The target is a phasin family protein from Hyphomicrobium.

Target sequence: MNANASRSLADQSLDRSPGFASFEAWMNFNRPMFAAMTELNGRFFEQVSKANDEWMGFVNRRLNEDMAASRRFMECKTVQDLFSAYTDFIQRAQQQYQAEFQYFARLNQKLADETANVIKSHMDDVEADTRH

Starting binder sequence: GISPEEAAQDAADEAAEDELLEIAKSDIASVKSAYEETKKKKGSFMDFVGANLLKPPLDELIGFYKNIAPVIEKQRKEARERAQ

Predicted complex (target, then binder):
Amino acid sequence: MNANASRSLADQSLDRSPGFASFEAWMNFNRPMFAAMTELNGRFFEQVSKANDEWMGFVNRRLNEDMAASRRFMECKTVQDLFSAYTDFIQRAQQQYQAEFQYFARLNQKLADETANVIKSHMDDVEADTRH
Amino acid sequence: GISPEEAAQDAADEAAEDELLEIAKSDIASVKSAYEETKKKKGSFMDFVGANLLKPPLDELIGFYKNIAPVIEKQRKEARERAQ
Repeated sequence: MNANASRSLADQSLDRSPGFASFEAWMNFNRPMFAAMTELNGRFFEQVSKANDEWMGFVNRRLNEDMAASRRFMECKTVQDLFSAYTDFIQRAQQQYQAEFQYFARLNQKLADETANVIKSHMDDVEADTRH
Repeated sequence: GISPEEAAQDAADEAAEDELLEIAKSDIASVKSAYEETKKKKGSFMDFVGANLLKPPLDELIGFYKNIAPVIEKQRKEARERAQ
């Protein structure tokens, strides 16, 4: 009996497509695009640092759970002990992996939204520059 | 020899152990299926989910499953020895 099927996957990665060829269009495009990339790098650096800390903490938690489960399993003497050990391991793992997936799914959505906003701002800046 | 009640309990324990092994295999199949689904979509997020959030728990389950088998075999050997 399978209590948990796989979860639906979170939404898609970022896309970007600059389309300029002339030297003057290249200069105008890259000035605000360079600023957008600098802004994105600043936001992404902080978010990447937080995500790395979260992930390293998560890995450590799972390693501790694996060690504890291994010790408990070696001490099992009855089939009831085996079921209890397995059930507890699965419940804690399911909860911890699900929470971690939700954290990174939300981060992925936040980064996608911020990138779309920065790209929109860049296009507005390019339009304003071409008016001059 | 062992009593009929002891023999029935040993048989029930073996059936429960078999059920536990089947549950564990089903859990492995479920997580493996989810992992394979991440490989059908392109994107750095799908790659991250597969590599870091689905493959590791799949490996944990497989490892735990492999550790169960010797314990069950030991318990069954001890039950057979009591039955003599």

All structures and binding effects described here are predicted by computation; none has been measured.

## Mutant 1: A24I

Say we build A24I into the starting binder, our first reference: gain, loss, or no real change in binding? A predicted gain. Position 24, in the binder's first helix, rests against target Y86 with either side chain. With isoleucine there, binder F64 also reaches target F89, and binder I68 reaches target L82. The larger nonpolar side chain probably helps both helices settle against the target. This mutant becomes the reference.

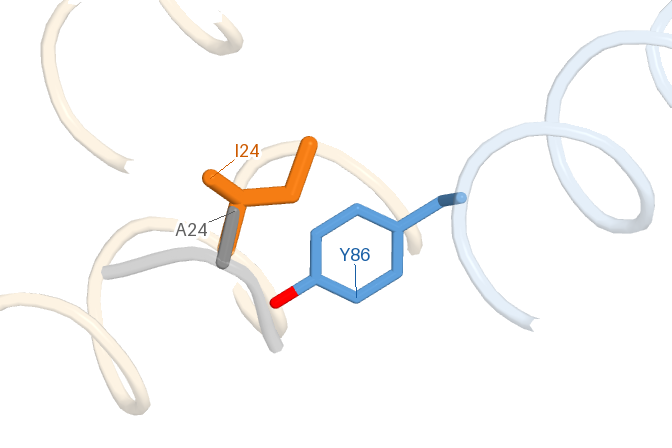
A24I beside target Y86, with the old side chain in gray, the new one in orange and target residues in blue. The close-ups each come from a single predicted structure, whose polar contacts are dashed; the discussion ignores those that don't recur across predictions.

## Mutant 2: L61W

With L61W, would the binder hold the target more firmly? No, far less firmly, by the prediction. Binder L61, in the second helix, lies against target Y86 and I90. With tryptophan, the binder has no reliable modelled placement, so there are no new contacts to interpret. The rigid double ring may be too bulky for this space. L61 stays.

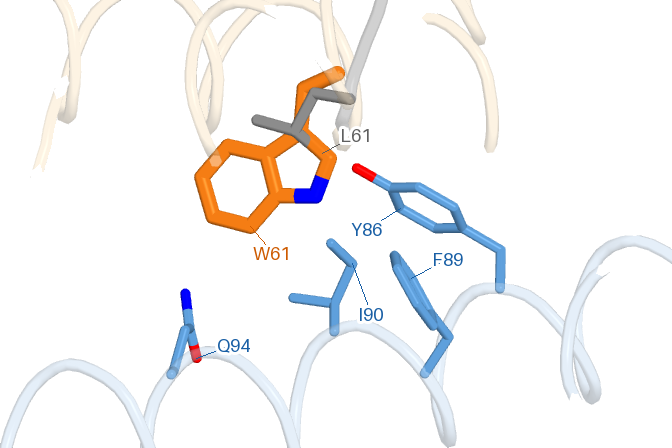
L61W with target Y86, F89, I90 and Q94.

## Mutant 3: L53K

For L53K, in which direction does predicted binding move? Steeply downward. Binder L53, in the second helix, nestles against target E100 and F101, whereas the mutant cannot be placed with confidence. Lysine might seem a good partner for the acidic E100, but losing leucine and putting a charge beside an aromatic ring probably costs more than such pairing could repay. The reference is unchanged.

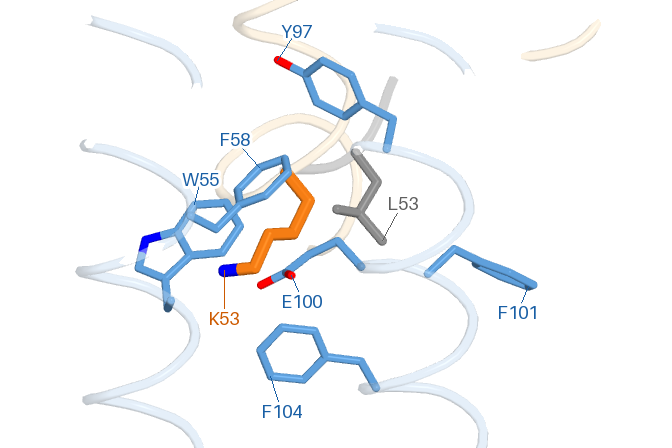
L53K laid onto the reference pose, with target W55, F58, Y97, E100, F101 and F104.

## Mutant 4: D27I

What is D27I likely to do to binding? It is predicted to diminish it greatly. Binder D27, in the first helix, forms a hydrogen bond with target Y86, which an isoleucine side chain cannot do. I27 instead meets target I90 and Q94, and the binder shifts. Its first helix picks up contacts with target F83, Q91 and F101, while binder A16 and E17 leave target V79 and binder L20 leaves target L82. The hydrogen bond may help keep this helix in register. D27 is retained.

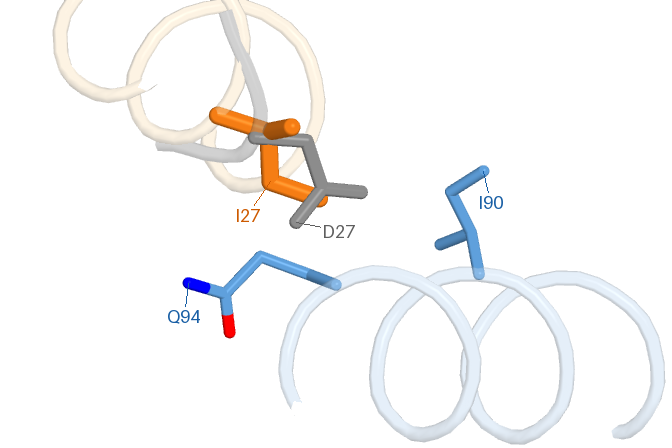
D27I with target I90 and Q94, the old binder laid onto the mutant's pose.

## Mutant 5: L61E

Does L61E make the binder less sticky toward the target? Yes, it is computed to be far less sticky. Where leucine touches target Y86 and I90, glutamate yields no dependable bound arrangement. Burying a negative charge against these largely nonpolar side chains is probably costly. Together with L61W, this suggests that the position needs both moderate size and nonpolar character. Leucine remains.

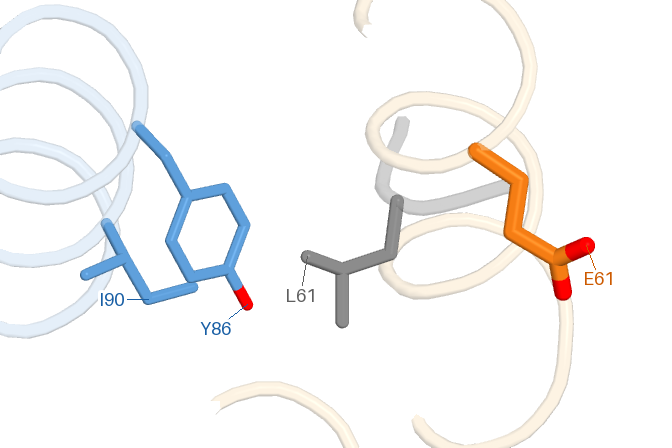
L61E laid onto the reference pose, with target Y86 and I90.

## Mutant 6: D13I

Is D13I favorable or unfavorable for binding? Unfavorable, the prediction says. Binder D13, in the first helix, sits against target V79. Isoleucine looks like a natural match for valine, yet it only grazes it. A nonpolar side chain offers little unless it actually meets its partner, and this end of the interface may suit a polar one better. The reference keeps D13.

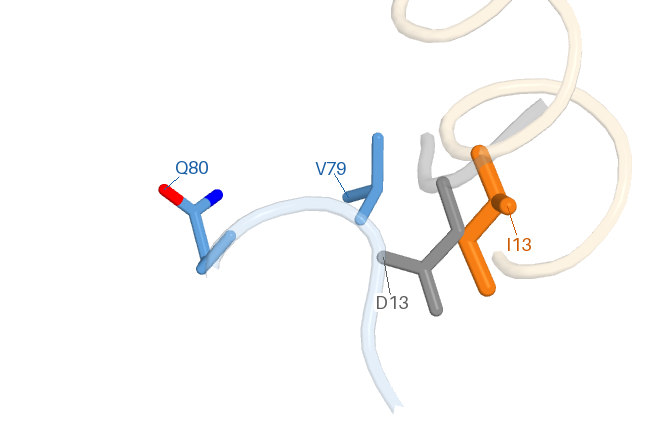
D13I with target V79 and Q80.

## Mutant 7: F64I

Suppose we introduce F64I: is there a gain, a loss, or little change? A large predicted gain. Binder F64, in the second helix, contacts target Y86 and F89. Isoleucine keeps both and adds target F73. Elsewhere, binder I72 now meets target L82, although binder L61 parts from target I90. A compact, branched side chain seems to fit among the target's aromatic rings better than another ring does. The reference now carries A24I and F64I.

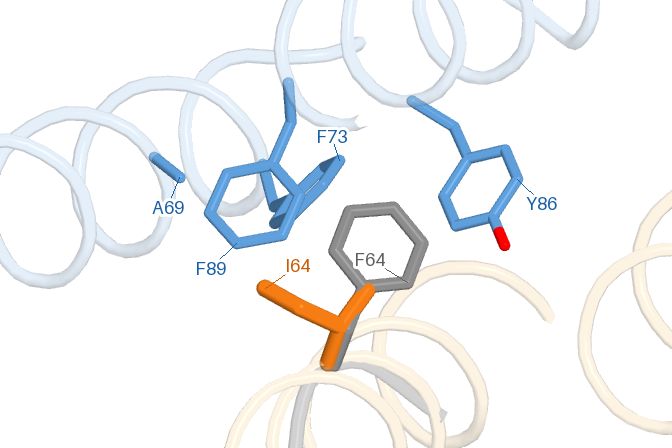
F64I with target A69, F73, Y86 and F89.

## Mutant 8: L20Q

Would a binder carrying L20Q grip the target more firmly? No, its expected grip is far weaker. Binder L20, in the first helix, fits into a hydrophobic patch formed by target L82, F83 and Y86. The glutamine mutant has no trustworthy modelled position. Glutamine is roughly leucine's size, but its amide needs hydrogen-bond partners that this patch probably fails to supply. L20 stays.

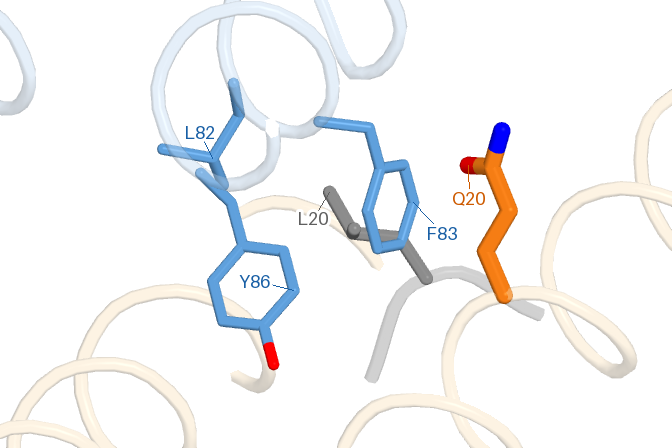
L20Q with target L82, F83 and Y86.

## Mutant 9: E60D

Which way does E60D move binding, if at all? Downward: predicted binding deteriorates. Binder E60, in the second helix, forms a salt bridge with target R62 and a hydrogen bond with target Y97, and lies against target D66, F89 and Y97. Aspartate keeps the salt bridge and the F89 contact, and remains near the like charge of D66. Shorter by a carbon, it no longer nestles against D66 and loses Y97 altogether, which suggests that reach matters as well as charge. E60 is kept.

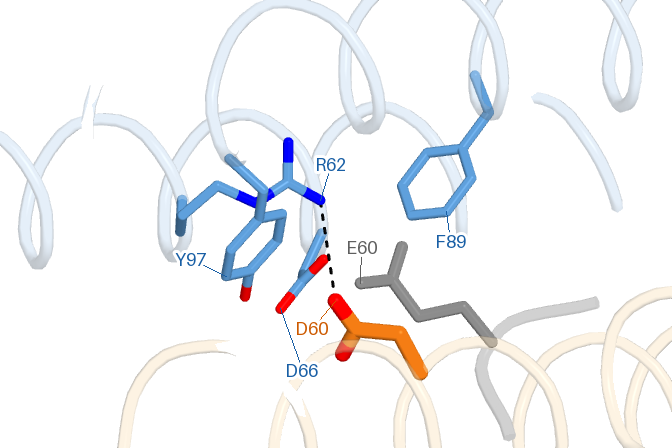
E60D with target R62, D66, F89 and Y97.

## Mutant 10: V49R

What should we expect V49R to do to binding? Likely nothing: the prediction is about the same. Binder V49, in the second helix, touches target F101, while arginine merely brushes target W55. Binder F45 loses target F101, F104 and N108, but binder L53 and P56 gain target W55, and binder E60 settles against target R62. These changes may offset each other. The substitution is not carried forward.

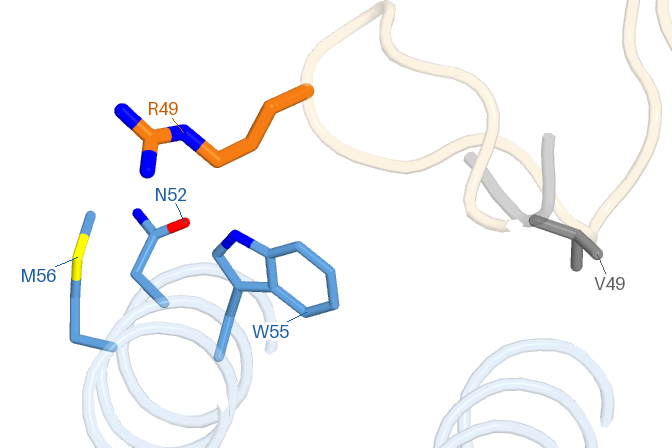
V49R with target N52, W55 and M56, the old binder laid onto the mutant's pose.

## Mutant 11: P57A

With P57A, does the binder become less sticky? No, it is predicted to become stickier. Binder P57, in the second helix, leans on target Y97. Alanine preserves that contact and adds a hydrogen bond to Y97 through its backbone. Binder L53 gains target F58 and Y97, and binder E60 fits against target R62, while binder N52 loses target W55 and binder L61 loses target Y86. Proline disrupts a helix's hydrogen bonding, so alanine may let this stretch sit more comfortably. P57A joins A24I and F64I in the reference.

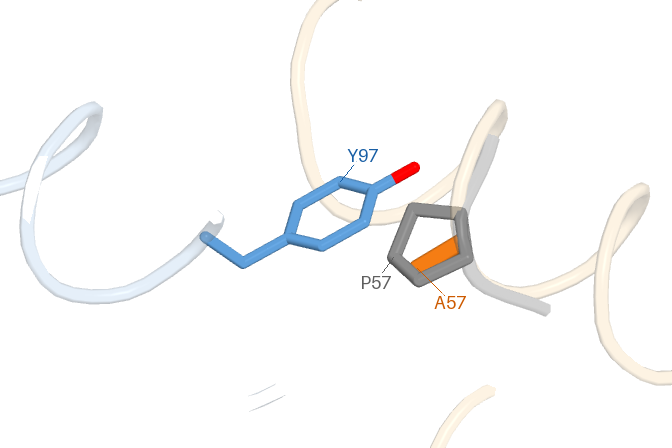
P57A with target Y97.

## Mutant 12: F48M

Does F48M count as favorable or unfavorable? Neither; it looks neutral in the prediction. Binder F48, in the second helix, rests on target F104, whereas methionine finds no lasting partner. Binder M46 takes up contacts with target F101, F104 and A105, as binder F45 gives up F101 and A105 and binder V71 leaves target F73. Neighboring nonpolar side chains appear able to stand in for each other here. The reference keeps F48.

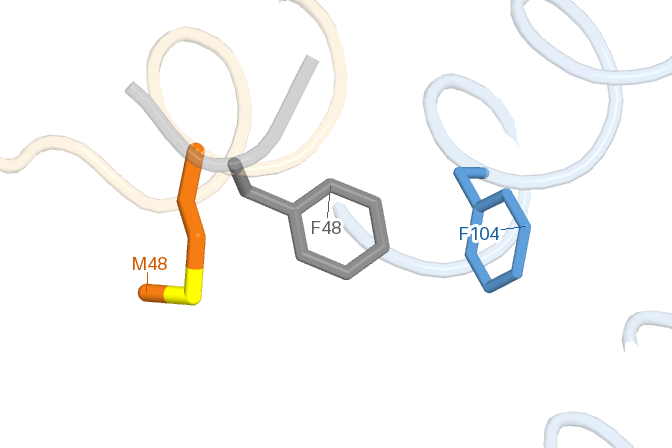
F48M with target F104.

## Mutant 13: D13E

Say we put D13E into the binder: gain, loss, or no real change? No real change is predicted. Glutamate keeps aspartate's contact with target V79 and adds a hydrogen bond to that residue's backbone. Meanwhile, binder E19 loses target F83 and binder V71 loses target F73. Those losses may cancel the new bond, or competition from water may leave it worth little. D13 stays.

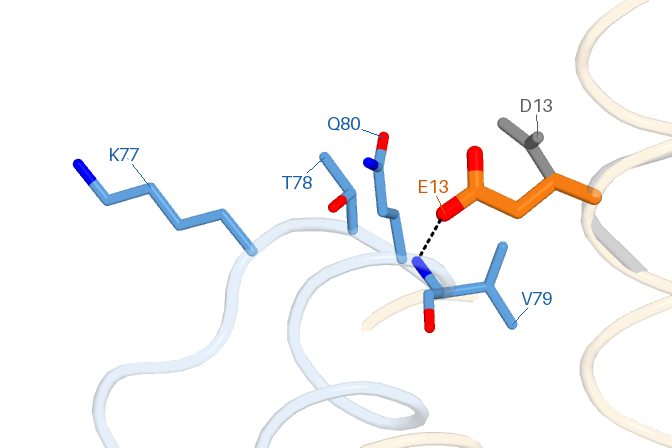
D13E with target K77, T78, V79 and Q80.

## Mutant 14: E60D alongside A57

Now that the binder has A57, would E60D make it hold on more firmly? No, the modelled hold is again less firm. This time aspartate keeps both the salt bridge to target R62 and the hydrogen bond to target Y97, but lacks glutamate's close fit against target R62, D66 and Y97. Binder V71 also leaves target F73, and binder Q75 moves its hydrogen bond from the backbone of target C76 to that of K77. Both E60D mutants thus point to the packing of the longer side chain as a likely advantage. E60 remains.

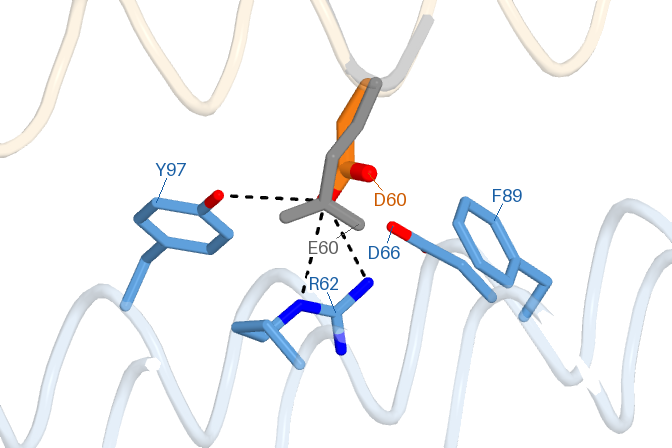
E60D in the A57 binder, with target R62, D66, F89 and Y97.

## Mutant 15: L20K

For L20K, what is the direction of any change in binding? Sharply downward, as computed. Leucine's seat on target L82, F83 and Y86 gives way to a complex too uncertain to interpret. As with glutamine, the likely problem is a polar group that must shed water to enter a hydrophobic patch. The reference retains L20.

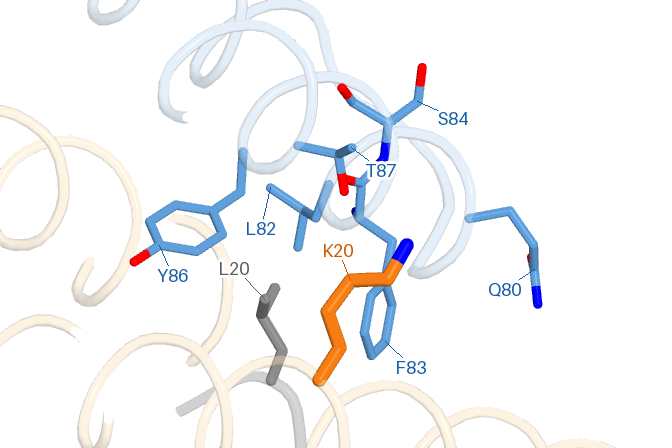
L20K laid onto the reference pose, with target Q80, L82, F83, S84, Y86 and T87.

## Mutant 16: E60Y

How is E60Y likely to affect binding? It is expected to weaken it greatly. Tyrosine still lies against target R62 and D66, and it removes the like charge near D66. However, the salt bridge to R62 disappears, as does all of this position's contact with target Y97. Binder N52 and L53 gain target W55, while binder F45 loses target F101 and binder I68 loses target Y86. Relieving the repulsion apparently cannot make up for what glutamate provides. E60 is kept.

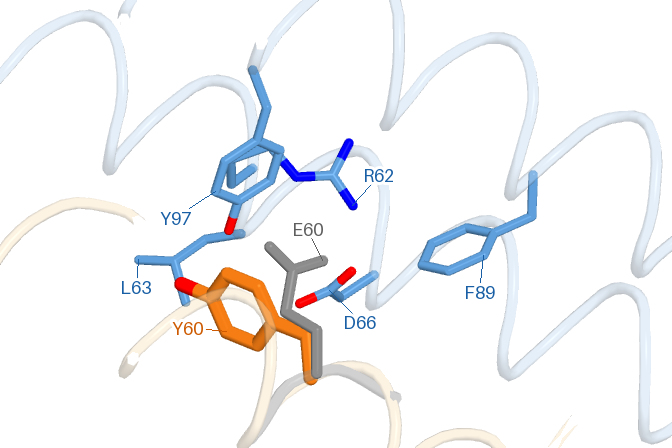
E60Y with target R62, L63, D66, F89 and Y97.

## What this target wants from a binder

The best design carries A24I, P57A and F64I. It is predicted to bind far better than the starting binder, and its interface is modelled with confidence.

Final binder sequence: GISPEEAAQDAADEAAEDELLEIIKSDIASVKSAYEETKKKKGSFMDFVGANLLKPALDELIGIYKNIAPVIEKQRKEARERAQ

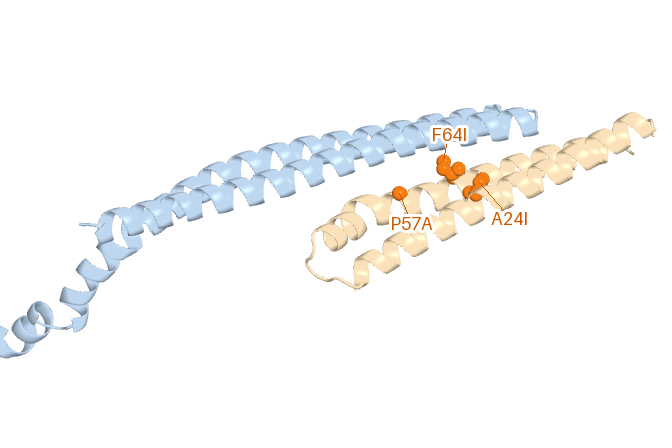
The final complex, with the target in pale blue, the binder in pale orange and the side chains from A24I, P57A and F64I as orange spheres.

The predictions favor medium-sized aliphatic side chains against the target's hydrophobic surface of F73, L82, F83, Y86 and F89: leucine at binder position 20 and isoleucine at 24 and 64. Around target Y97 and F101, they favor leucine at binder position 53 and alanine over proline at 57. Leucine is also preferred to tryptophan or glutamate at binder position 61, although it has no direct target contact in the final design.

The favored polar anchors are binder D27, which hydrogen-bonds to target Y86, and binder E60, which has the charge to pair with target R62 and the length to fit against target Y97. There is more freedom at binder positions 48 and 49, which tolerate methionine and arginine respectively, and at 13, where either acidic residue serves.

In the binder, the predictions argue against polar or charged side chains at 20, lysine at 53, great bulk or negative charge at 61, isoleucine in place of the acids at 13 and 27, and a shorter or aromatic replacement for glutamate at 60.